The target is a response regulator from Telmatobacter sp. DSM 110680.

Target sequence: METKRPKVLVIDDEPTHADTLAMVLNISGFEAIAAHSATHGVDLAMQTAFDYLVTDVVMNGMNGIDAAIAIHRLLPNCRILLISGNNDTSPLLDAAIAQGHAFDILAKPVHPTVLLSYLRAPAGTIPE

Starting nanobody sequence: QVQLVESGGGSVQAGGSLRLSCAASGSTSILLDFGWFRQAPGKEREGVAALKRRDGSTYYADSVKGRFTVSLDNAKNTVYLQMNSLKPEDTALYYCAASQFNTRRYFSPELYAYWGQGTQVTVSA

The predicted pose of the binder on its target:
């Protein structure tokens, strides 16, 4: 019986960043698909049950937080990681917190080994 | 590149206090979470206290709640651990750690990429 590889959706409107990160994940024991816009990412989440979402926050059109909210509704068990720059995501993160959303955040720059540590780490006990 | 340097460890009698410091240098703007971990001989490393830089939220292991306080001086890029009412069970090597993550898994050592060398705390009965 085949061991199932966790499925990861990567959203970044910089195609090289999205494709490169997905490629690294695919050679590292994951099944990753890149989307180059939030709307494309949401469409993919309607078709496939992803275990993880990794999304840049600031993007043209729909931002990554709105994408994360939409995908959480579609896939309640999907674990979501936002990728943020310190200066360019604060107002969006503040607005999400005010609405009661507490997403995990990884500060740029994204190093593959750091991301892999997150994805491989046990879920652990989440304090309530 | 980030470096963490701890100081303030030492020996104290039970009931005493110590204040640990952890000075961060280098590319510190990427650091979102800070943690204090400890490891006693023959035991696994455990999370003691954590602080989220964004909102200043603090978290503590049950064994230290009410006795330990973690704080951050952003101007000095220095994290502190104030340890009061120390017990012999607090004897351990204490590590400062820092992370590019802001998560609910603040006691998961796997999520901390940057670690200090550790400072010994010894509490005698």
């Amino acid at each position: 019986m085949e061991t199932k590889r966790p499925k990861v959706l990567v959203i970044d409107d910089e195609p090289t960043h999205a494709d490169t990160l997905a490629m690294v994940l695919n050679i590292s024991g994951f099944e990753a698909i890149a989307a180059h816009s939030a709307t494309h990412g949401v469409d993919l989440a309607m078709q496939t049950a992803f275990d993880y979402l990794v999304t840049d926050v600031v993007m043209n059109g729909m931002n990554g937080i709105d994408a994360a909210i939409a995908i959480h509704r579609l896939l309640p068990n999907c674990r979501i990681l936002l990728i943020s720059g310190n200066n360019d995501t604060s107002p969006l993160l503040d607005a999400a917190i005010a609405q009661g959303h507490a997403f995990d955040i990884l500060a740029k720059p994204v190093h593959p080994t750091v991301l892999l540590s997150y994805l491989r780490a046990p879920a652990g006990t989440i304090p309530e | 590149q980030v470096q963490l340097v701890e100081s303030g460890g030492g020996s104290v009698q039970a009931g005493g206090s110590l204040r640990l410091s952890c000075a961060a240098s280098g590319s510190t703007s990427i650091l979102l979470d800070f943690g204090w971990f400890r490891q006693a001989p023959g035991k696994e490393r455990e999370g003691v206290a954590a602080l989220k830089r964004r909102d200043g939220s603090t978290y503590y292991a049950d064994s230290v709640k009410g006795r330990f306080t973690v704080s951050l001086d952003n101007a000095k890029n220095t994290v502190y651990l104030q340890m009061n009412s120390l017990k012999p069970e607090d004897t351990a090597l204490y590590y400062c750690a820092a992370s590019q993550f802001n998560t609910r898994r603040y006691f998961s050592p796997e999520l901390y990429a940057y670690w200090g060398q550790g400072t010994q705390v010894t509490v005698s009965a």

All structures and effects on binding here are computational predictions, not measurements.

## Round 1

Problem: In the binder's CDR3 loop, Y106 rests on target P127, L111 meets target Y118, and E110 only grazes the surface. Would Y106K/E110I/L111F make it hold on more firmly?

Solution: No, far less firmly, by prediction. I110 and F111 reach target A121, but K106 loses P127, and binder R104 leaves target I126. Lost packing may be responsible, though no mutation is isolated.

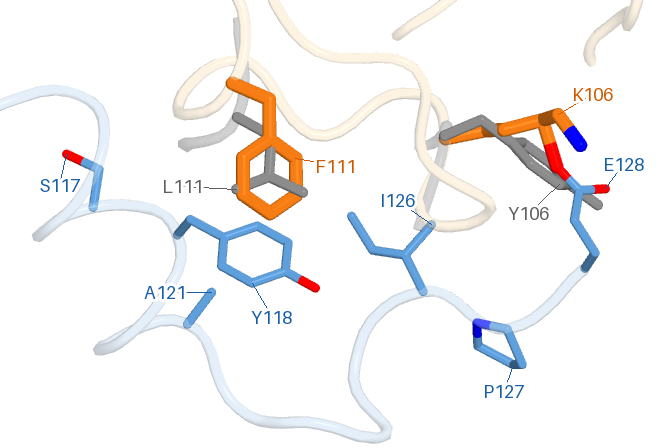
L111F and Y106K near target Y118 and P127, with old side chains gray, new ones orange and target residues blue. Each close-up shows one of several predicted models, with close polar atoms joined by dashes; the text follows the consensus of the predictions, so the two can differ.

## Round 2

Problem: Binder S108, in CDR3, has no stable target contact. What happens to binding with S108V?

Solution: It is predicted to improve, and S108V enters the parent sequence. V108 and binder E110 both settle against target P122. Valine probably offers the proline ring a better nonpolar partner than serine does.

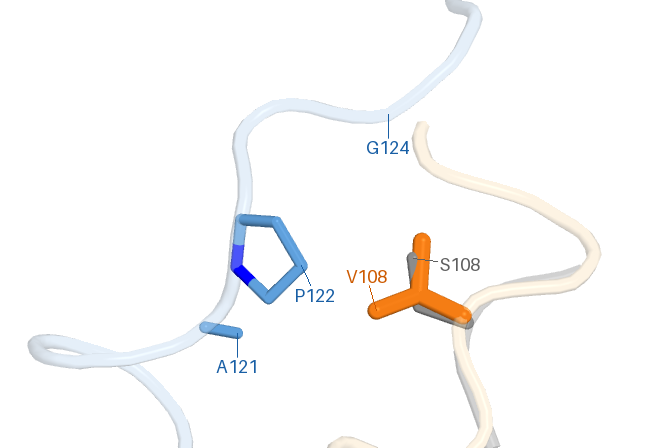
S108V near target A121, P122 and G124.

## Round 3

Problem: Binder R54, in CDR2, forms a salt bridge with target D94, touches L93 and hydrogen-bonds to the S90 backbone. Verdict on R54Y?

Solution: Detrimental, as modelled. Tyrosine instead hydrogen-bonds to target D94 and touches I97. A rigid ring may suit this helix less well than a flexible chain.

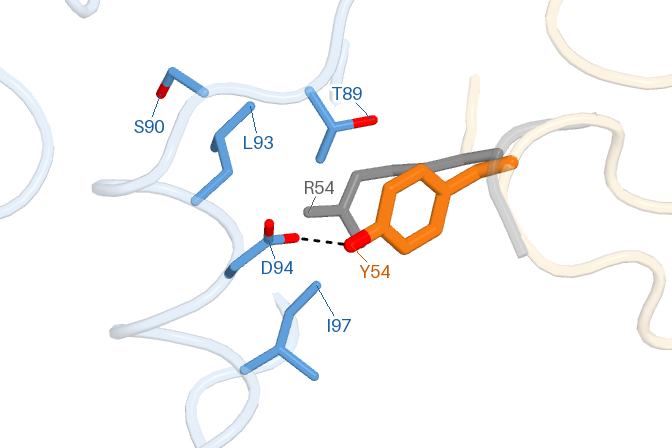
R54Y near target S90, L93, D94 and I97.

## Round 4

Problem: Binder N102, in CDR3, lies against target I105, their backbones hydrogen-bonded. Would N102T give a firmer hold?

Solution: No, the predicted hold is far weaker. Both contacts persist, so they do not explain the drop. Threonine's branch close to the backbone may fit poorly here.

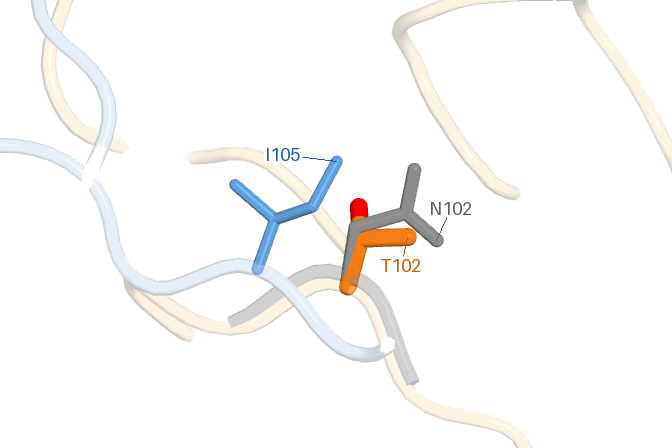
N102T beside target I105.

## Round 5

Problem: Binder L32, in CDR1, touches target I105 and A107. In CDR3, F101 nestles among target L81, L106, V114 and Y118, while V108 meets target P122. How does binding respond to L32Y/F101G/V108D?

Solution: It is predicted to weaken greatly, with no reliable placement of the binder. Removing phenylalanine from a hydrophobic patch is a plausible cause, but the other mutations could contribute.

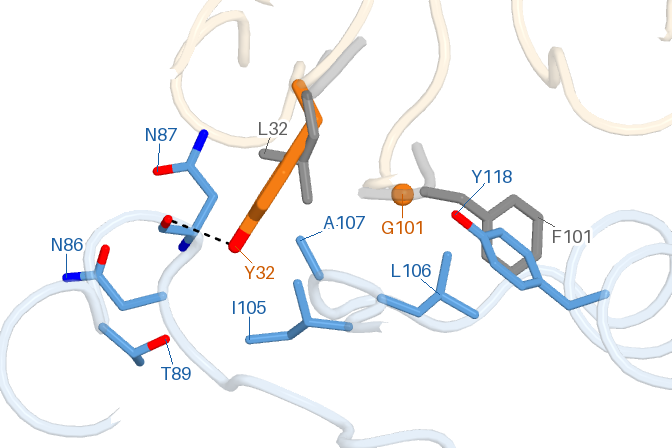
L32Y and F101G near target I105, L106, A107 and Y118.

## Round 6

Problem: Binder N102 touches target I105 and pairs with its backbone. Verdict on N102Q?

Solution: Neutral in the prediction, so the parent sequence keeps N102. Glutamine preserves both contacts, suggesting room for a longer amide side chain.

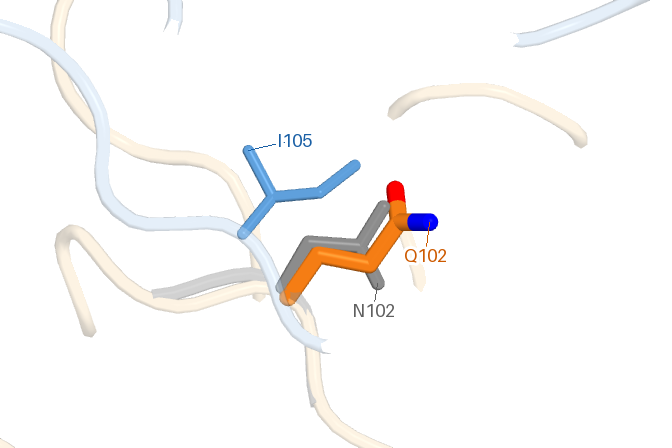
N102Q beside target I105.

## Round 7

Problem: Binder T103, in CDR3, sits against target D104 and hydrogen-bonds to it. Would T103L tighten the binder's grip?

Solution: No, the computed grip is far weaker, and the binding arrangement becomes uncertain. Leucine adds bulk and lacks a hydroxyl, probably a poor match for aspartate.

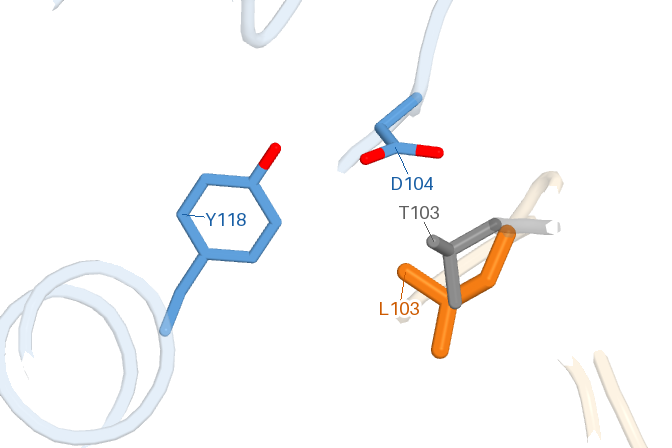
T103L near target D104 and Y118.

## Round 8

Problem: Binder T103, the partner of target D104, shares its branching with isoleucine. What happens to binding with T103I?

Solution: Predicted binding gets much weaker, with no dependable arrangement to inspect. Branching apparently cannot substitute for threonine's small size or hydroxyl.

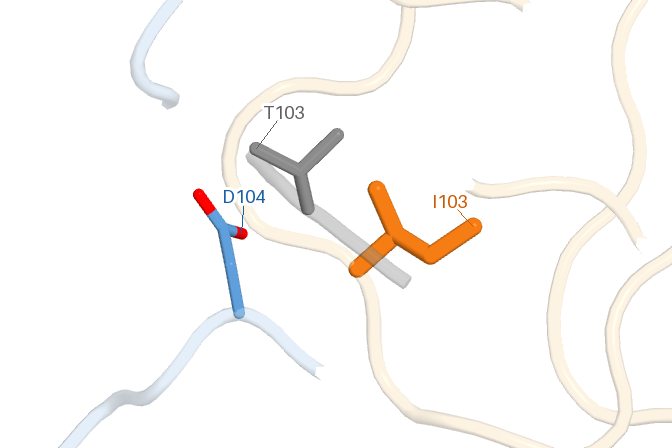
T103I beside target D104.

## Round 9

Problem: Binder T103 offers target D104 a hydroxyl, whereas asparagine carries an amide. Verdict on T103N?

Solution: Detrimental by prediction, though less so than the hydrophobic replacements. N103 touches target D104 without the hydrogen bond, and binder R105 and E110 lose some packing. Polarity seems to help, but geometry probably matters too.

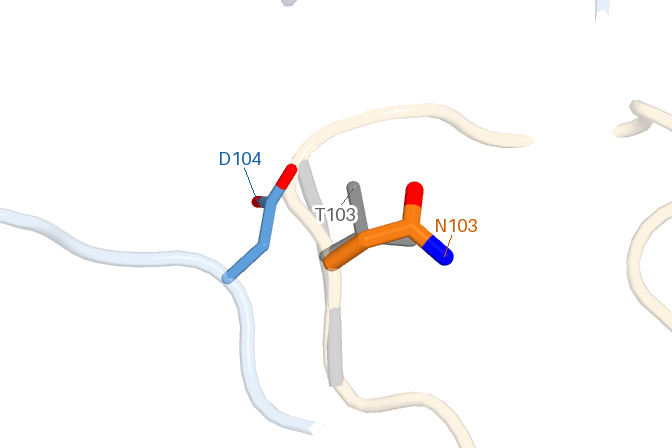
T103N beside target D104.

## Round 10

Problem: Binder L111, in CDR3, leans on target Y118 and A121. Would the binder hold more firmly with L111P?

Solution: No, it is expected to hold far less firmly, and it cannot be placed with confidence. Proline may both sacrifice leucine's packing and distort the loop.

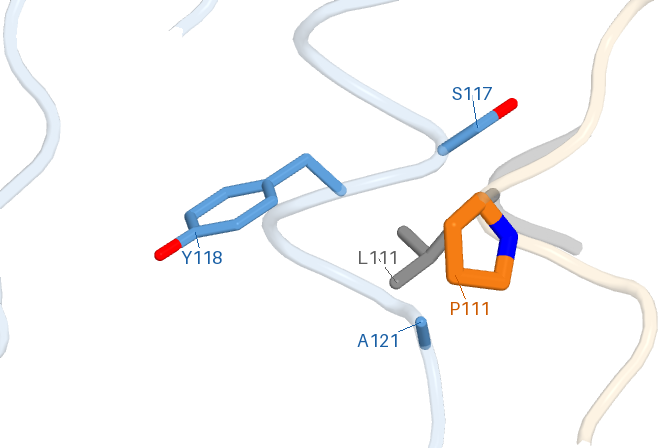
L111P overlaid on the parent's pose, near target S117, Y118 and A121.

## Round 11

Problem: Binder V108 rests against target P122. What does V108I do to binding?

Solution: Predicted binding is roughly unchanged, and valine stays. Isoleucine meets the same proline, so its extra carbon appears to add little.

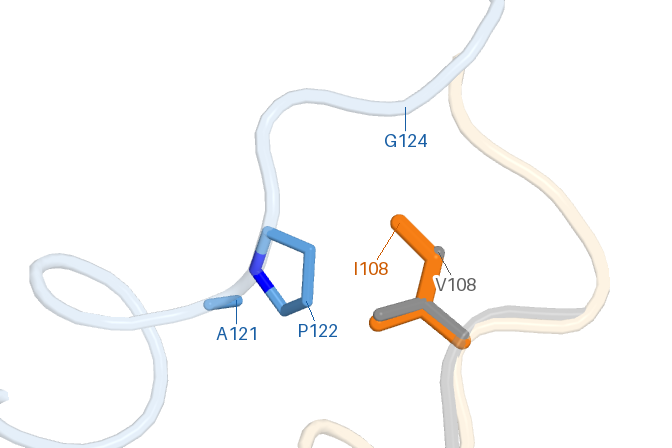
V108I near target A121, P122 and G124.

## Round 12

Problem: Binder R54 contacts target S90 and L93 and pairs its charge with D94. Verdict on R54M?

Solution: Neutral, as computed, so arginine stays. Methionine trades those contacts for target I105, while binder Q100 gains contact with target L106. New packing may offset the lost salt bridge.

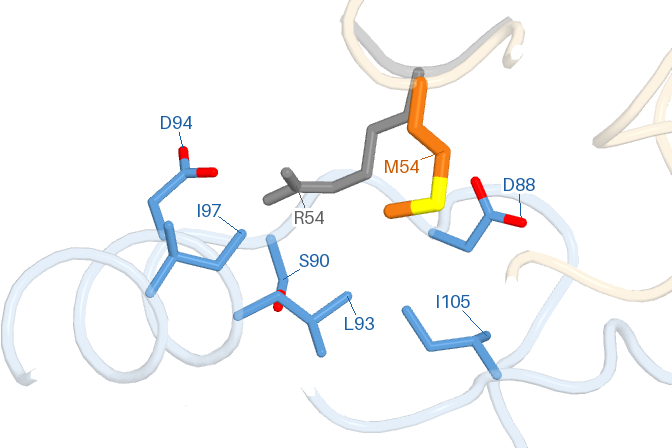
R54M near target S90, L93, D94 and I105.

## Round 13

Problem: Binder S29, in CDR1, has no lasting target contact, N102 pairs with target I105, and Y106 meets target P127. Would S29D/N102D/Y106V strengthen the hold?

Solution: Yes, the predicted hold is firmer, and all three join the parent sequence. D102 and V106 keep the existing contacts, while D29 gains none. Binder F107 now reaches target P127, though binder R105 leaves target I126. The smaller valine may let its neighbor approach, but no single mutation can be credited.

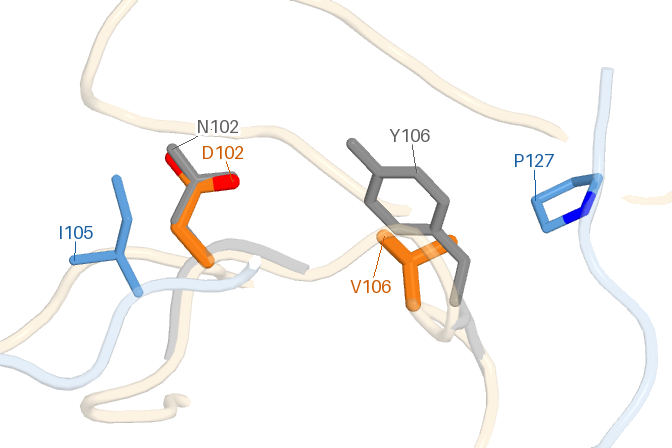
N102D and Y106V near target I105 and P127.

## Round 14

Problem: Binder F101 occupies the hydrophobic patch around target L106, D102 pairs with target I105, and T103 touches target D104. What happens to binding with F101Y/D102N/T103E?

Solution: It weakens sharply in the prediction, leaving no trustworthy arrangement. Asparagine is tolerated at 102 in earlier designs, so suspicion falls on tyrosine's hydroxyl in a nonpolar site and glutamate's charge beside target D104.

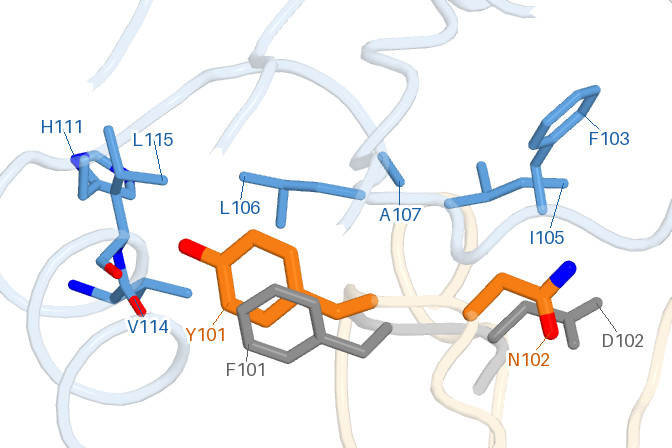
F101Y and D102N overlaid on the parent's pose, near target I105, L106 and V114.

## Round 15

Problem: Binder Y59, in CDR2, touches target P127. Verdict on Y59L?

Solution: Neutral, as modelled, and tyrosine stays. Leucine keeps that contact, although binder L32 loses target I105. An aromatic ring seems unnecessary here.

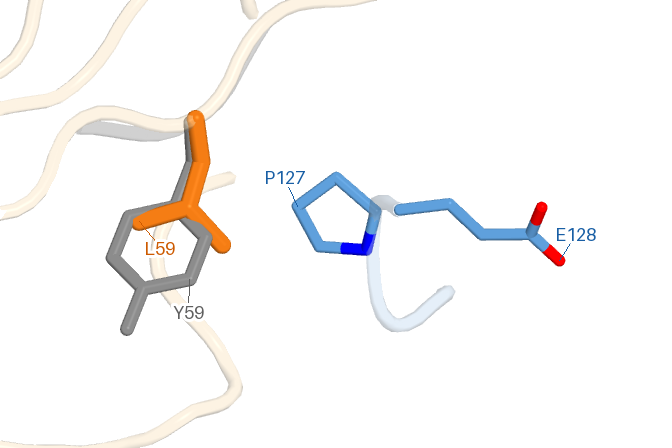
Y59L near target P127 and E128.

## Round 16

Problem: Binder R54 forms a salt bridge with target D94, R104 lies along target I126, and L111 meets target Y118 and A121. Would R54H/R104S/L111M give a firmer grip?

Solution: No, a far weaker one is predicted. H54 and S104 only brush the target, and M111 keeps Y118 but loses A121. These losses probably add up, though their shares are unknown.

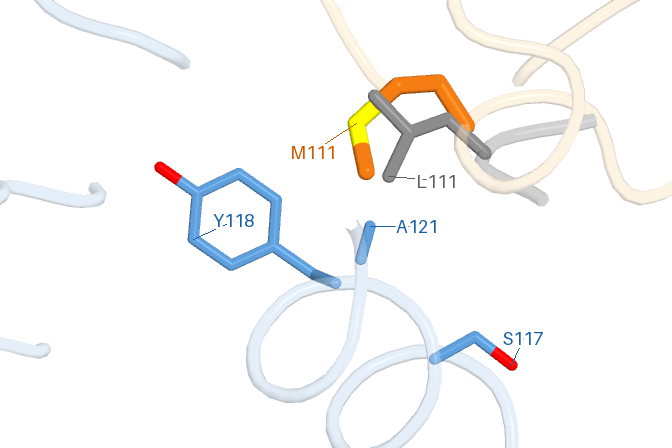
L111M near target S117, Y118 and A121.

## Round 17

Problem: Binder L32 and D102 both touch target I105. Binder R105 hydrogen-bonds to the backbone of target A121 and P122, near the like-charged R79. How does binding change with L32W/D102I/R105H?

Solution: Computed binding gets much weaker, and the binder's position is unresolved. Tryptophan may crowd the target strand, isoleucine branches like threonine in round 4, and histidine may be too short for arginine's bonds. These effects cannot be separated.

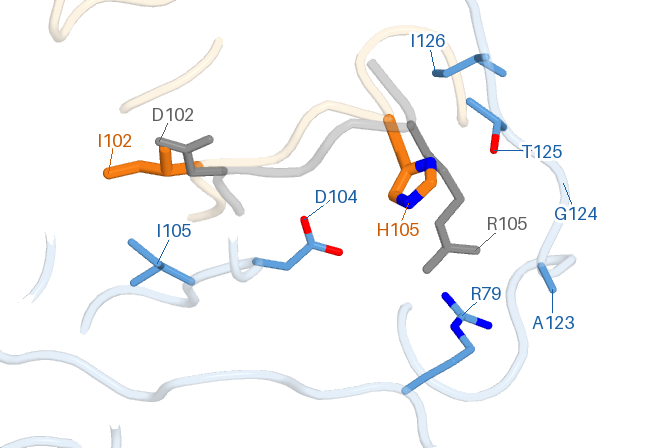
R105H and D102I near target R79, I105 and A123.

## Round 18

Problem: Binder R53, in CDR2, makes no consistent target contact. Verdict on R53T?

Solution: Beneficial by prediction, and it is kept. Threonine makes no consistent contact either, while binder E110 gains target A121. The contacts do not clearly explain the gain, which may be indirect.

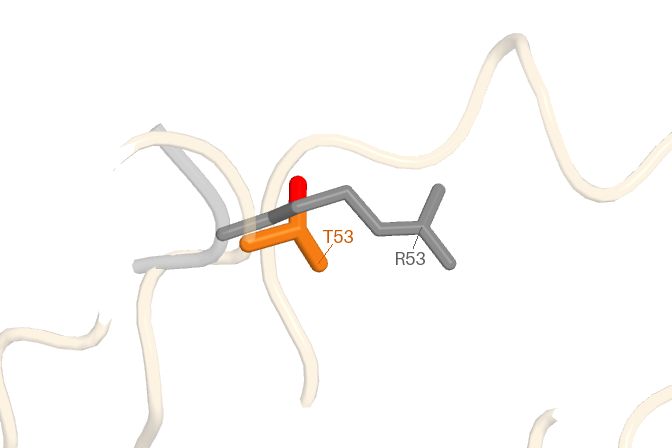
R53T, with no target residue close enough to draw.

## What this target wants

The best design carries S29D/R53T/N102D/Y106V/S108V and is predicted to bind far better than the start, with a confidently modelled interface.

Final sequence: QVQLVESGGGSVQAGGSLRLSCAASGSTDILLDFGWFRQAPGKEREGVAALKTRDGSTYYADSVKGRFTVSLDNAKNTVYLQMNSLKPEDTALYYCAASQFDTRRVFVPELYAYWGQGTQVTVSA

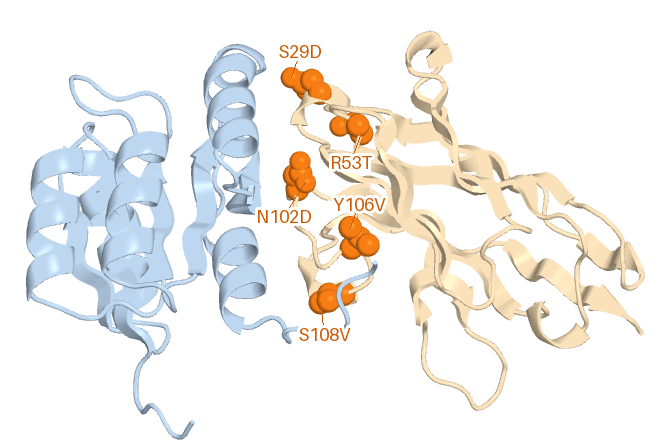
The final complex, with the target pale blue, the binder pale orange and side chains differing from the start as orange spheres.

The predictions favor an interface carried by CDR3. Binder Q100 and D102 pair with the backbone of target A107 and I105, L32 covers the same strand, and F101 fills the neighboring hydrophobic patch. Binder position 102 accepts asparagine, glutamine or, alongside other mutations, aspartate, while 103 favors small, polar threonine against target D104.

Farther along, the favored designs keep binder L111 on target Y118, valine or isoleucine at 108 against target P122, and nonpolar surfaces at 59, 106 and 107 around target P127. They also retain the long arginines at 104 and 105, although these, like L32 and F101, are changed only in combinations. In CDR2, arginine or methionine suits 54, and threonine is preferred to arginine at 53.

The predictions argue against tyrosine at binder 54, threonine at 102, larger side chains at 103 and proline at 111, and more tentatively against replacing F101.